# An antibody Fv against NADPH-dependent 7-cyano-7-deazaguanine reductase

Target, the Planctomycetota enzyme or possibly one domain of it: MEKSKLSDSNHFRELLEVFENPSPTRNFTIQHHCPEFTSVCPKTGQPDYGTIIFTYVPDELCVELKSLKMYLQRFRNEGIFYEAVTNRIMDDFLAVVKPRQATVESRWTPRGGLNSNIIVQYPDVPLG

Starting Fv: VH: QVQLVQSGAEVKKPGASVKVSCKASGYTFGVHIRHWVRQAPGQGLEWMGRIFVHTGRMKYAPRLQDRVTMTRDTSTSTVYMELSSLRSEDTAVYYCARTLSSKQDYWGQGTTVTVSS VL: DVVMTQSPLSLPVTLGQPASISCKSSQSLVGRYIRYDLNWFQQRPGQSPRRLIYEAEYLQSGVPDRFSGSGSGTDFTLKISRVEAEDVGVYYCMQDLRMELTFGQGTRLEIK

The site combines acidic residues (Glu17, Glu20, Asp59, Glu60), helical positions (Arg13, Leu94, Ala95), Lys98 in a loop and Tyr122 on a strand. Target residues have no prefix; H: and L: mark the binder's heavy and light chains, each numbered sequentially. All structures and binding effects are model predictions, so experiments might show something different.

## CDR-H2 at Glu20 and Glu60

Trial 1, H:p.Thr55Ser, is favored by the calculation. Threonine rests against Glu20, whereas serine hydrogen-bonds to it, perhaps because losing the methyl group lets the hydroxyl turn toward the carboxylate. The swap is carried forward.

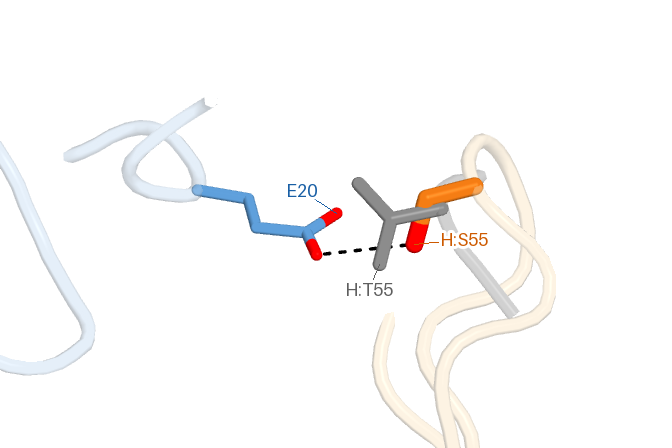
H:p.Thr55Ser beside Glu20, with the old side chain gray, the new one orange and target residues blue. Only one of the repeated predictions is pictured each time, with dashes for its possible hydrogen bonds; the text follows the consensus of the predictions, so the two can differ.

Trial 2, H:p.Arg57Gly/L:p.Tyr33Arg, is inferior by the score to the best design so far and is dropped. H:Arg57 forms salt bridges with Glu20 and Glu60 and touches Pro24, while L:Tyr33 lies against Tyr122 and hydrogen-bonds to Asp124. Neither replacement holds a stable contact, and the pose shifts. Either loss could be responsible.

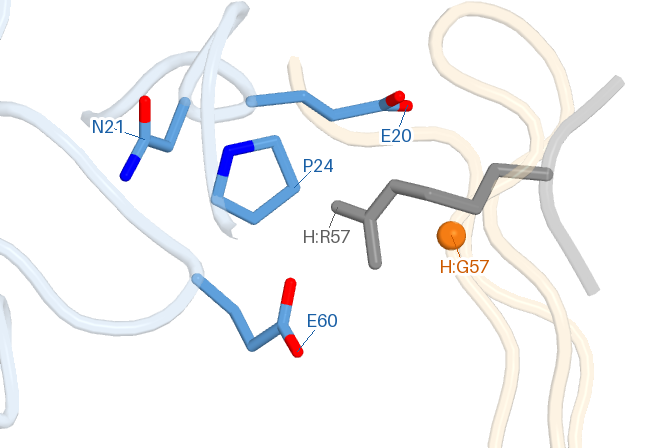
H:p.Arg57Gly with Glu20, Asn21, Pro24 and Glu60.

## The target's N-terminal stretch and acidic patch

In trial 3, L:p.Leu59Ile leaves predicted affinity about level and is not kept. This CDR-L2 side chain trades a contact with Leu6 for one with Ser4, suggesting little preference between the two isomers.

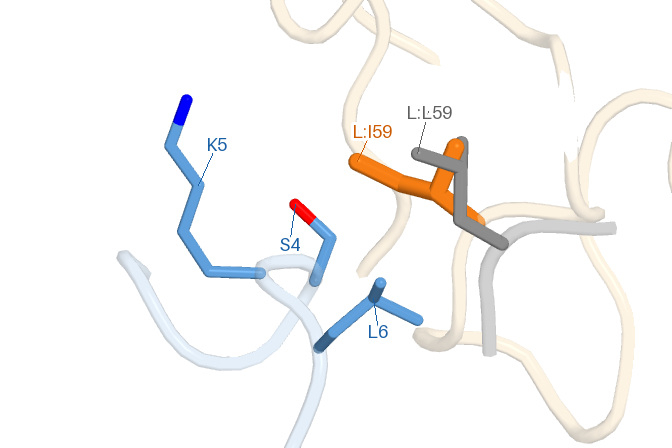
L:p.Leu59Ile near Ser4, Lys5 and Leu6.

With H:p.Lys103Asn in trial 4, predicted affinity decreases. The CDR-H3 lysine pairs with Glu17 and hydrogen-bonds to the backbone of Glu14 and Leu16. Asparagine only grazes Glu14, and the binder shifts. Both reach and positive charge probably matter, and lysine stays.

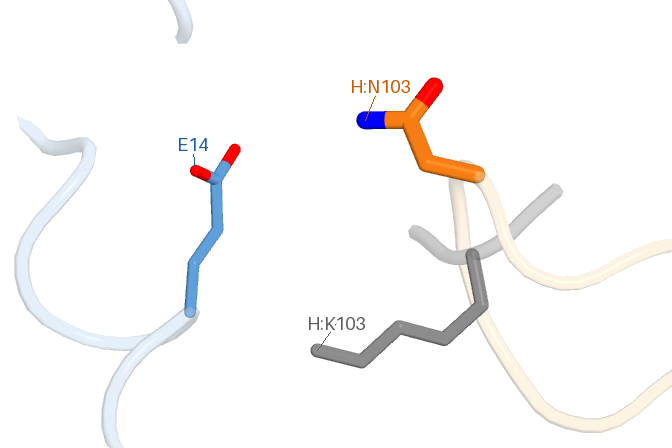
H:p.Lys103Asn near Glu14, with the old binder overlaid on the new pose.

Trial 5, H:p.Arg57Leu, is disfavored by the calculation and set aside. Leucine touches Pro24 and Glu60 but cannot form arginine's salt bridges, and in the altered pose H:Ser55 loses its hydrogen bond to Glu20. Nonpolar packing seems a poor substitute for a cation between these carboxylates.

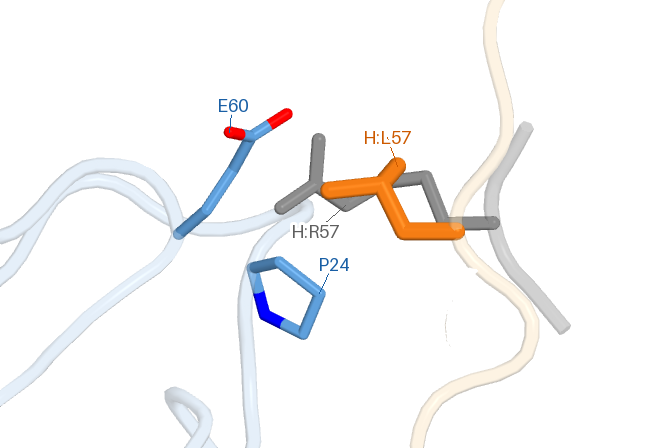
H:p.Arg57Leu with Pro24 and Glu60, the old binder overlaid on the new pose.

## CDR-L1 and CDR-L2 around Ala95 and Tyr122

Trial 6, L:p.Tyr33Phe/L:p.Glu57Tyr, is about equal by the score and is not adopted. Phenylalanine keeps the Tyr122 contact but lacks the hydroxyl that bonds to Asp124. L:Glu57 rests on Leu6, while its replacement only brushes Lys3 and Leu6. The Asp124 bond looks dispensable, unless the swaps offset each other.

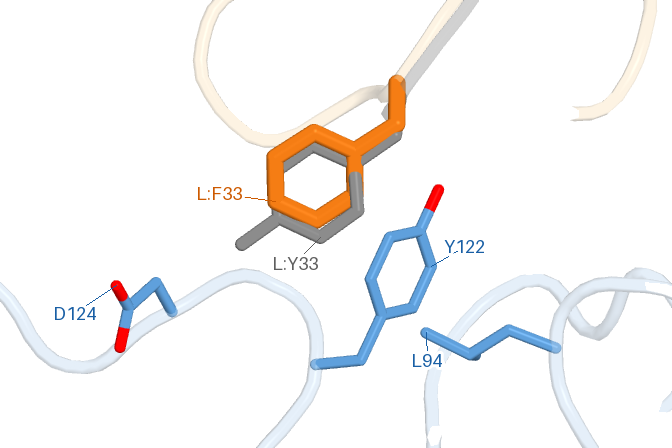
L:p.Tyr33Phe with Leu94, Tyr122 and Asp124.

Trial 7 makes L:p.Tyr36Val/L:p.Glu55Trp, and predicted affinity increases. Valine gives up the tyrosine's hydrogen bonds to Asp91 and Lys98 and its packing against Asp91, Leu94 and Ala95. L:Trp55 loses glutamate's salt bridge to Arg13, but lies against Ala95 and Lys98 and hydrogen-bonds to the Ala95 backbone. The pose moves, and framework residue L:Tyr54 engages Arg13. Neither swap can be credited alone, and both enter the best design so far.

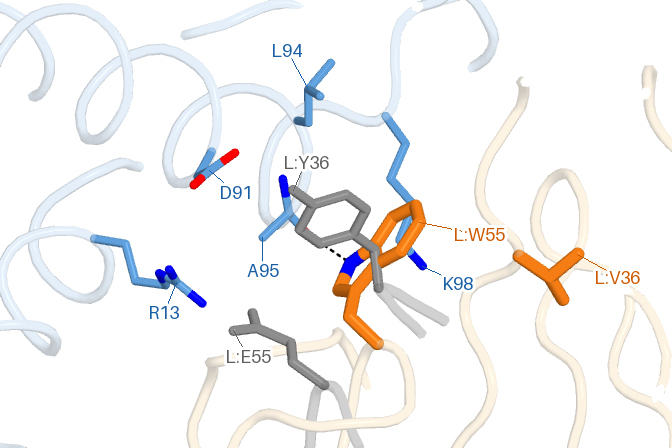
L:p.Tyr36Val/L:p.Glu55Trp among Arg13, Asp91, Leu94, Ala95 and Lys98.

Trial 8, L:p.Gly31Glu/L:p.Arg32Tyr, is strongly disfavored by the calculation and discarded. Neither original residue has a lasting target contact in the best design so far. The new tyrosine rests on Tyr122, which the glutamate just reaches. These contacts do not explain so large a penalty.

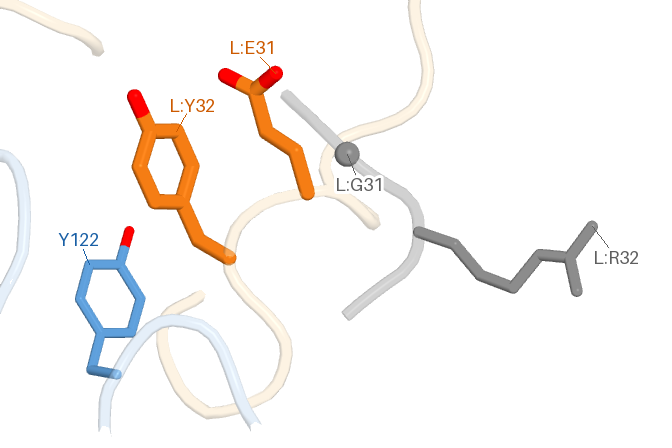
L:p.Gly31Glu/L:p.Arg32Tyr at Tyr122, with the old binder overlaid on the new pose.

In trial 9, L:p.Arg32Tyr/L:p.Trp55Glu is inferior by the score and is not retained. L:Tyr32 gains a contact with Pro123. Glutamate recovers the Arg13 salt bridge but gives up tryptophan's contacts with Ala95 and Lys98, and L:Tyr54 loses its hydrogen bond to Arg13. That exchange may be costly, though L:Tyr32 could also contribute.

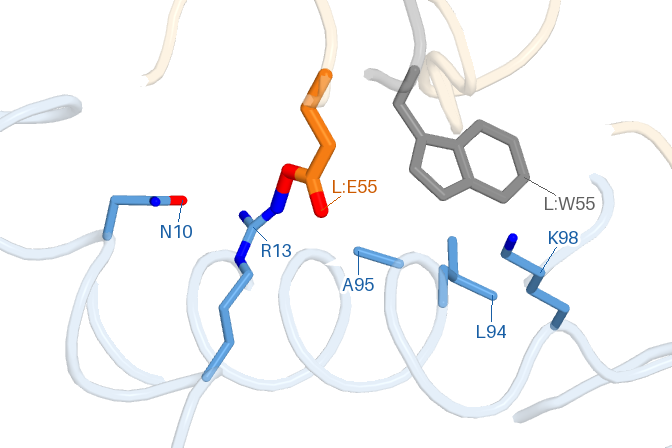
L:p.Trp55Glu with Asn10, Arg13, Leu94, Ala95 and Lys98.

Trial 10 introduces L:p.Ile34Arg/L:p.Arg35Phe, and predicted affinity decreases sharply. L:Ile34 sits against Tyr122 and Pro123, whereas arginine there finds no steady partner. L:Phe35 meets Ala95 in place of a glancing contact with Tyr122. Losing isoleucine's nonpolar packing is a plausible cause, and neither swap is kept.

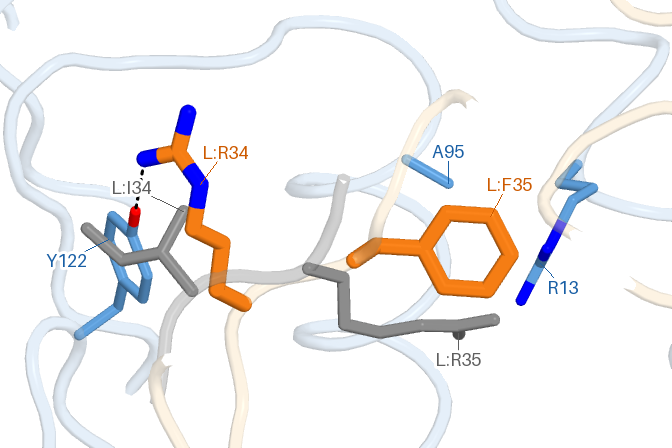
L:p.Ile34Arg/L:p.Arg35Phe with Arg13, Ala95 and Tyr122, the old binder overlaid on the new pose.

Trial 11, L:p.Gly31Glu/L:p.Trp55Val, is superior by the score and becomes the best design so far. L:Glu31, like glycine, makes no stable target contact. Valine keeps only the Ala95 packing from tryptophan's contacts, but L:Tyr33 and L:Arg35 gain backbone hydrogen bonds to Tyr122, and L:Tyr33 meets Arg100. A smaller side chain may let CDR-L1 settle against the target, although replacing a flexible glycine could also reshape that loop.

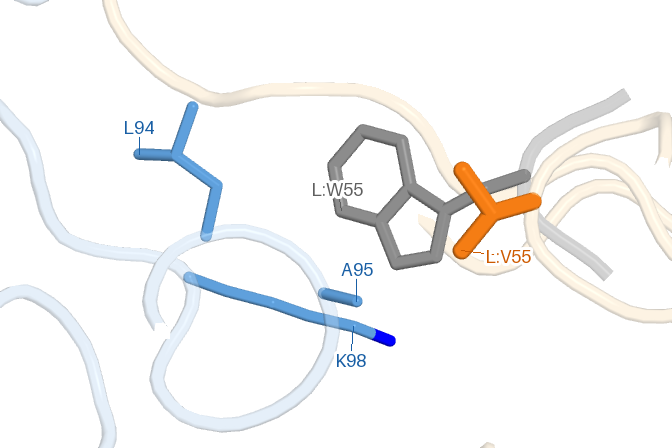
L:p.Trp55Val beside Leu94, Ala95 and Lys98.

Trial 12, L:p.Val55Glu, is heavily disfavored by the calculation, so valine remains. Glutamate leaves Ala95 for a salt bridge with Arg13. The binder moves, L:Tyr33 loses its Arg100 contact and Tyr122 bond, and H:Ser101 loses a hydrogen bond to Lys98. This single swap suggests that the ion pair is worth less than the arrangement valine supports.

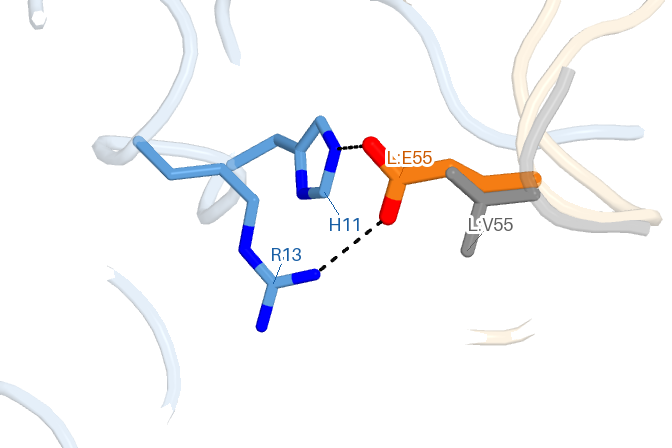
L:p.Val55Glu near His11 and Arg13, with the old binder overlaid on the new pose.

## The helical surface at Arg13, Leu94 and Ala95

With L:p.Tyr58Asn in trial 13, predicted affinity decreases. Tyrosine spans Arg13 and Ala95, while asparagine offers only a hydrogen bond to Arg13. The broad ring probably covers this surface better, and it stays.

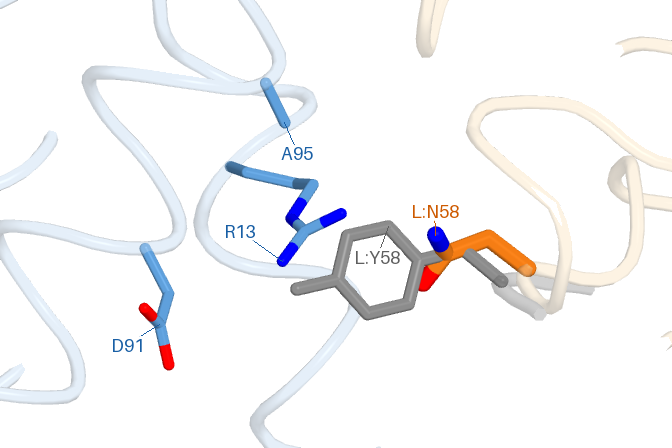
L:p.Tyr58Asn with Arg13, Asp91 and Ala95.

Trial 14, L:p.Val55Glu/L:p.Tyr58Asn, is far inferior by the score and is dropped. Asparagine scarcely reaches Arg13, and the same L:Tyr33 and H:Ser101 contacts disappear as in trial 12. Here glutamate still touches Ala95, which hints that valine's shape or nonpolar character matters beyond that contact itself.

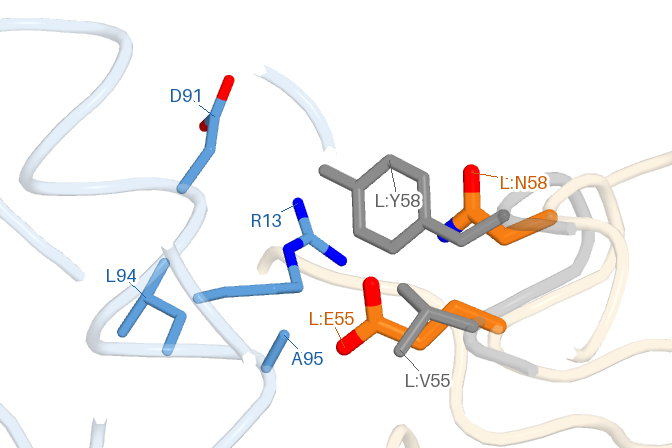
L:p.Val55Glu/L:p.Tyr58Asn with Arg13, Asp91, Leu94 and Ala95.

Trial 15, L:p.Arg35Phe, is neither favored nor disfavored by the calculation, and arginine is retained. Phenylalanine preserves the packing against Leu94 and Tyr122 and the backbone bond to Tyr122, and adds a Lys98 contact. L:Tyr33 meets Gln101 but loses its own Tyr122 bond. This tolerance points toward L:p.Ile34Arg as the problem in trial 10, though the surrounding design differs.

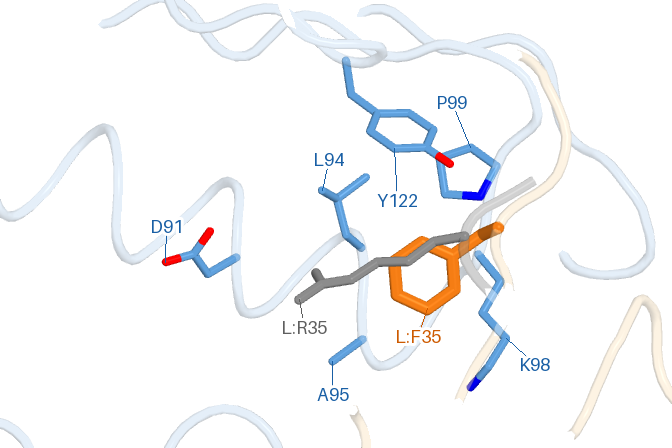
L:p.Arg35Phe among Asp91, Leu94, Ala95, Lys98, Pro99 and Tyr122.

## The whole interface

The overall best design comes from trial 11 and is far superior to the start by the score. It carries H:p.Thr55Ser/L:p.Gly31Glu/L:p.Tyr36Val/L:p.Glu55Val.

Final Fv: VH: QVQLVQSGAEVKKPGASVKVSCKASGYTFGVHIRHWVRQAPGQGLEWMGRIFVHSGRMKYAPRLQDRVTMTRDTSTSTVYMELSSLRSEDTAVYYCARTLSSKQDYWGQGTTVTVSS VL: DVVMTQSPLSLPVTLGQPASISCKSSQSLVERYIRVDLNWFQQRPGQSPRRLIYVAEYLQSGVPDRFSGSGSGTDFTLKISRVEAEDVGVYYCMQDLRMELTFGQGTRLEIK

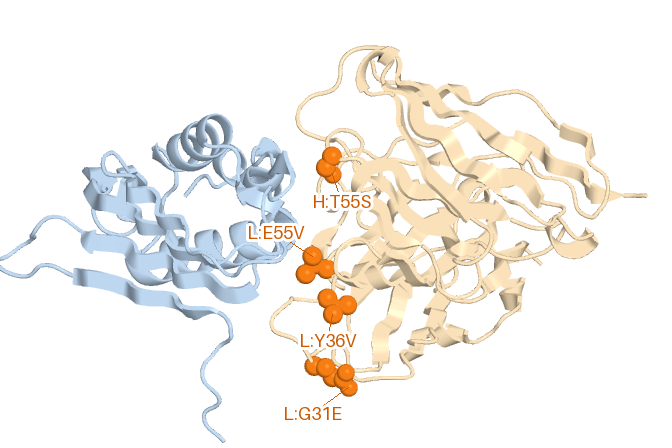
The final complex, with the target pale blue, the binder pale orange and side chains that differ from the start as orange spheres.

On the target's acidic patch, the predictions favor long cations: H:Arg57 between Glu20 and Glu60, and H:Lys103 at Glu17. A small hydroxyl side chain, H:Ser55, suits Glu20. Modelled salt bridges also join H:Arg50 to Glu60, L:Arg98 to Asp59, and L:Asp37 and L:Asp96 to Lys98, though no trial changes these residues.

On the helical surface, the predictions favor compact, nonpolar L:Val55 against Ala95 and aromatic L:Tyr58 across Arg13 and Ala95. CDR-L1 holds Tyr122 partly through backbone hydrogen bonds, and either arginine or phenylalanine serves at L:35.

The calculations argue against shorter, neutral replacements for H:Arg57 or H:Lys103, glutamate at L:55 and asparagine at L:58. L:Tyr32 and L:Arg34 are also suspect, though each appears only in paired swaps.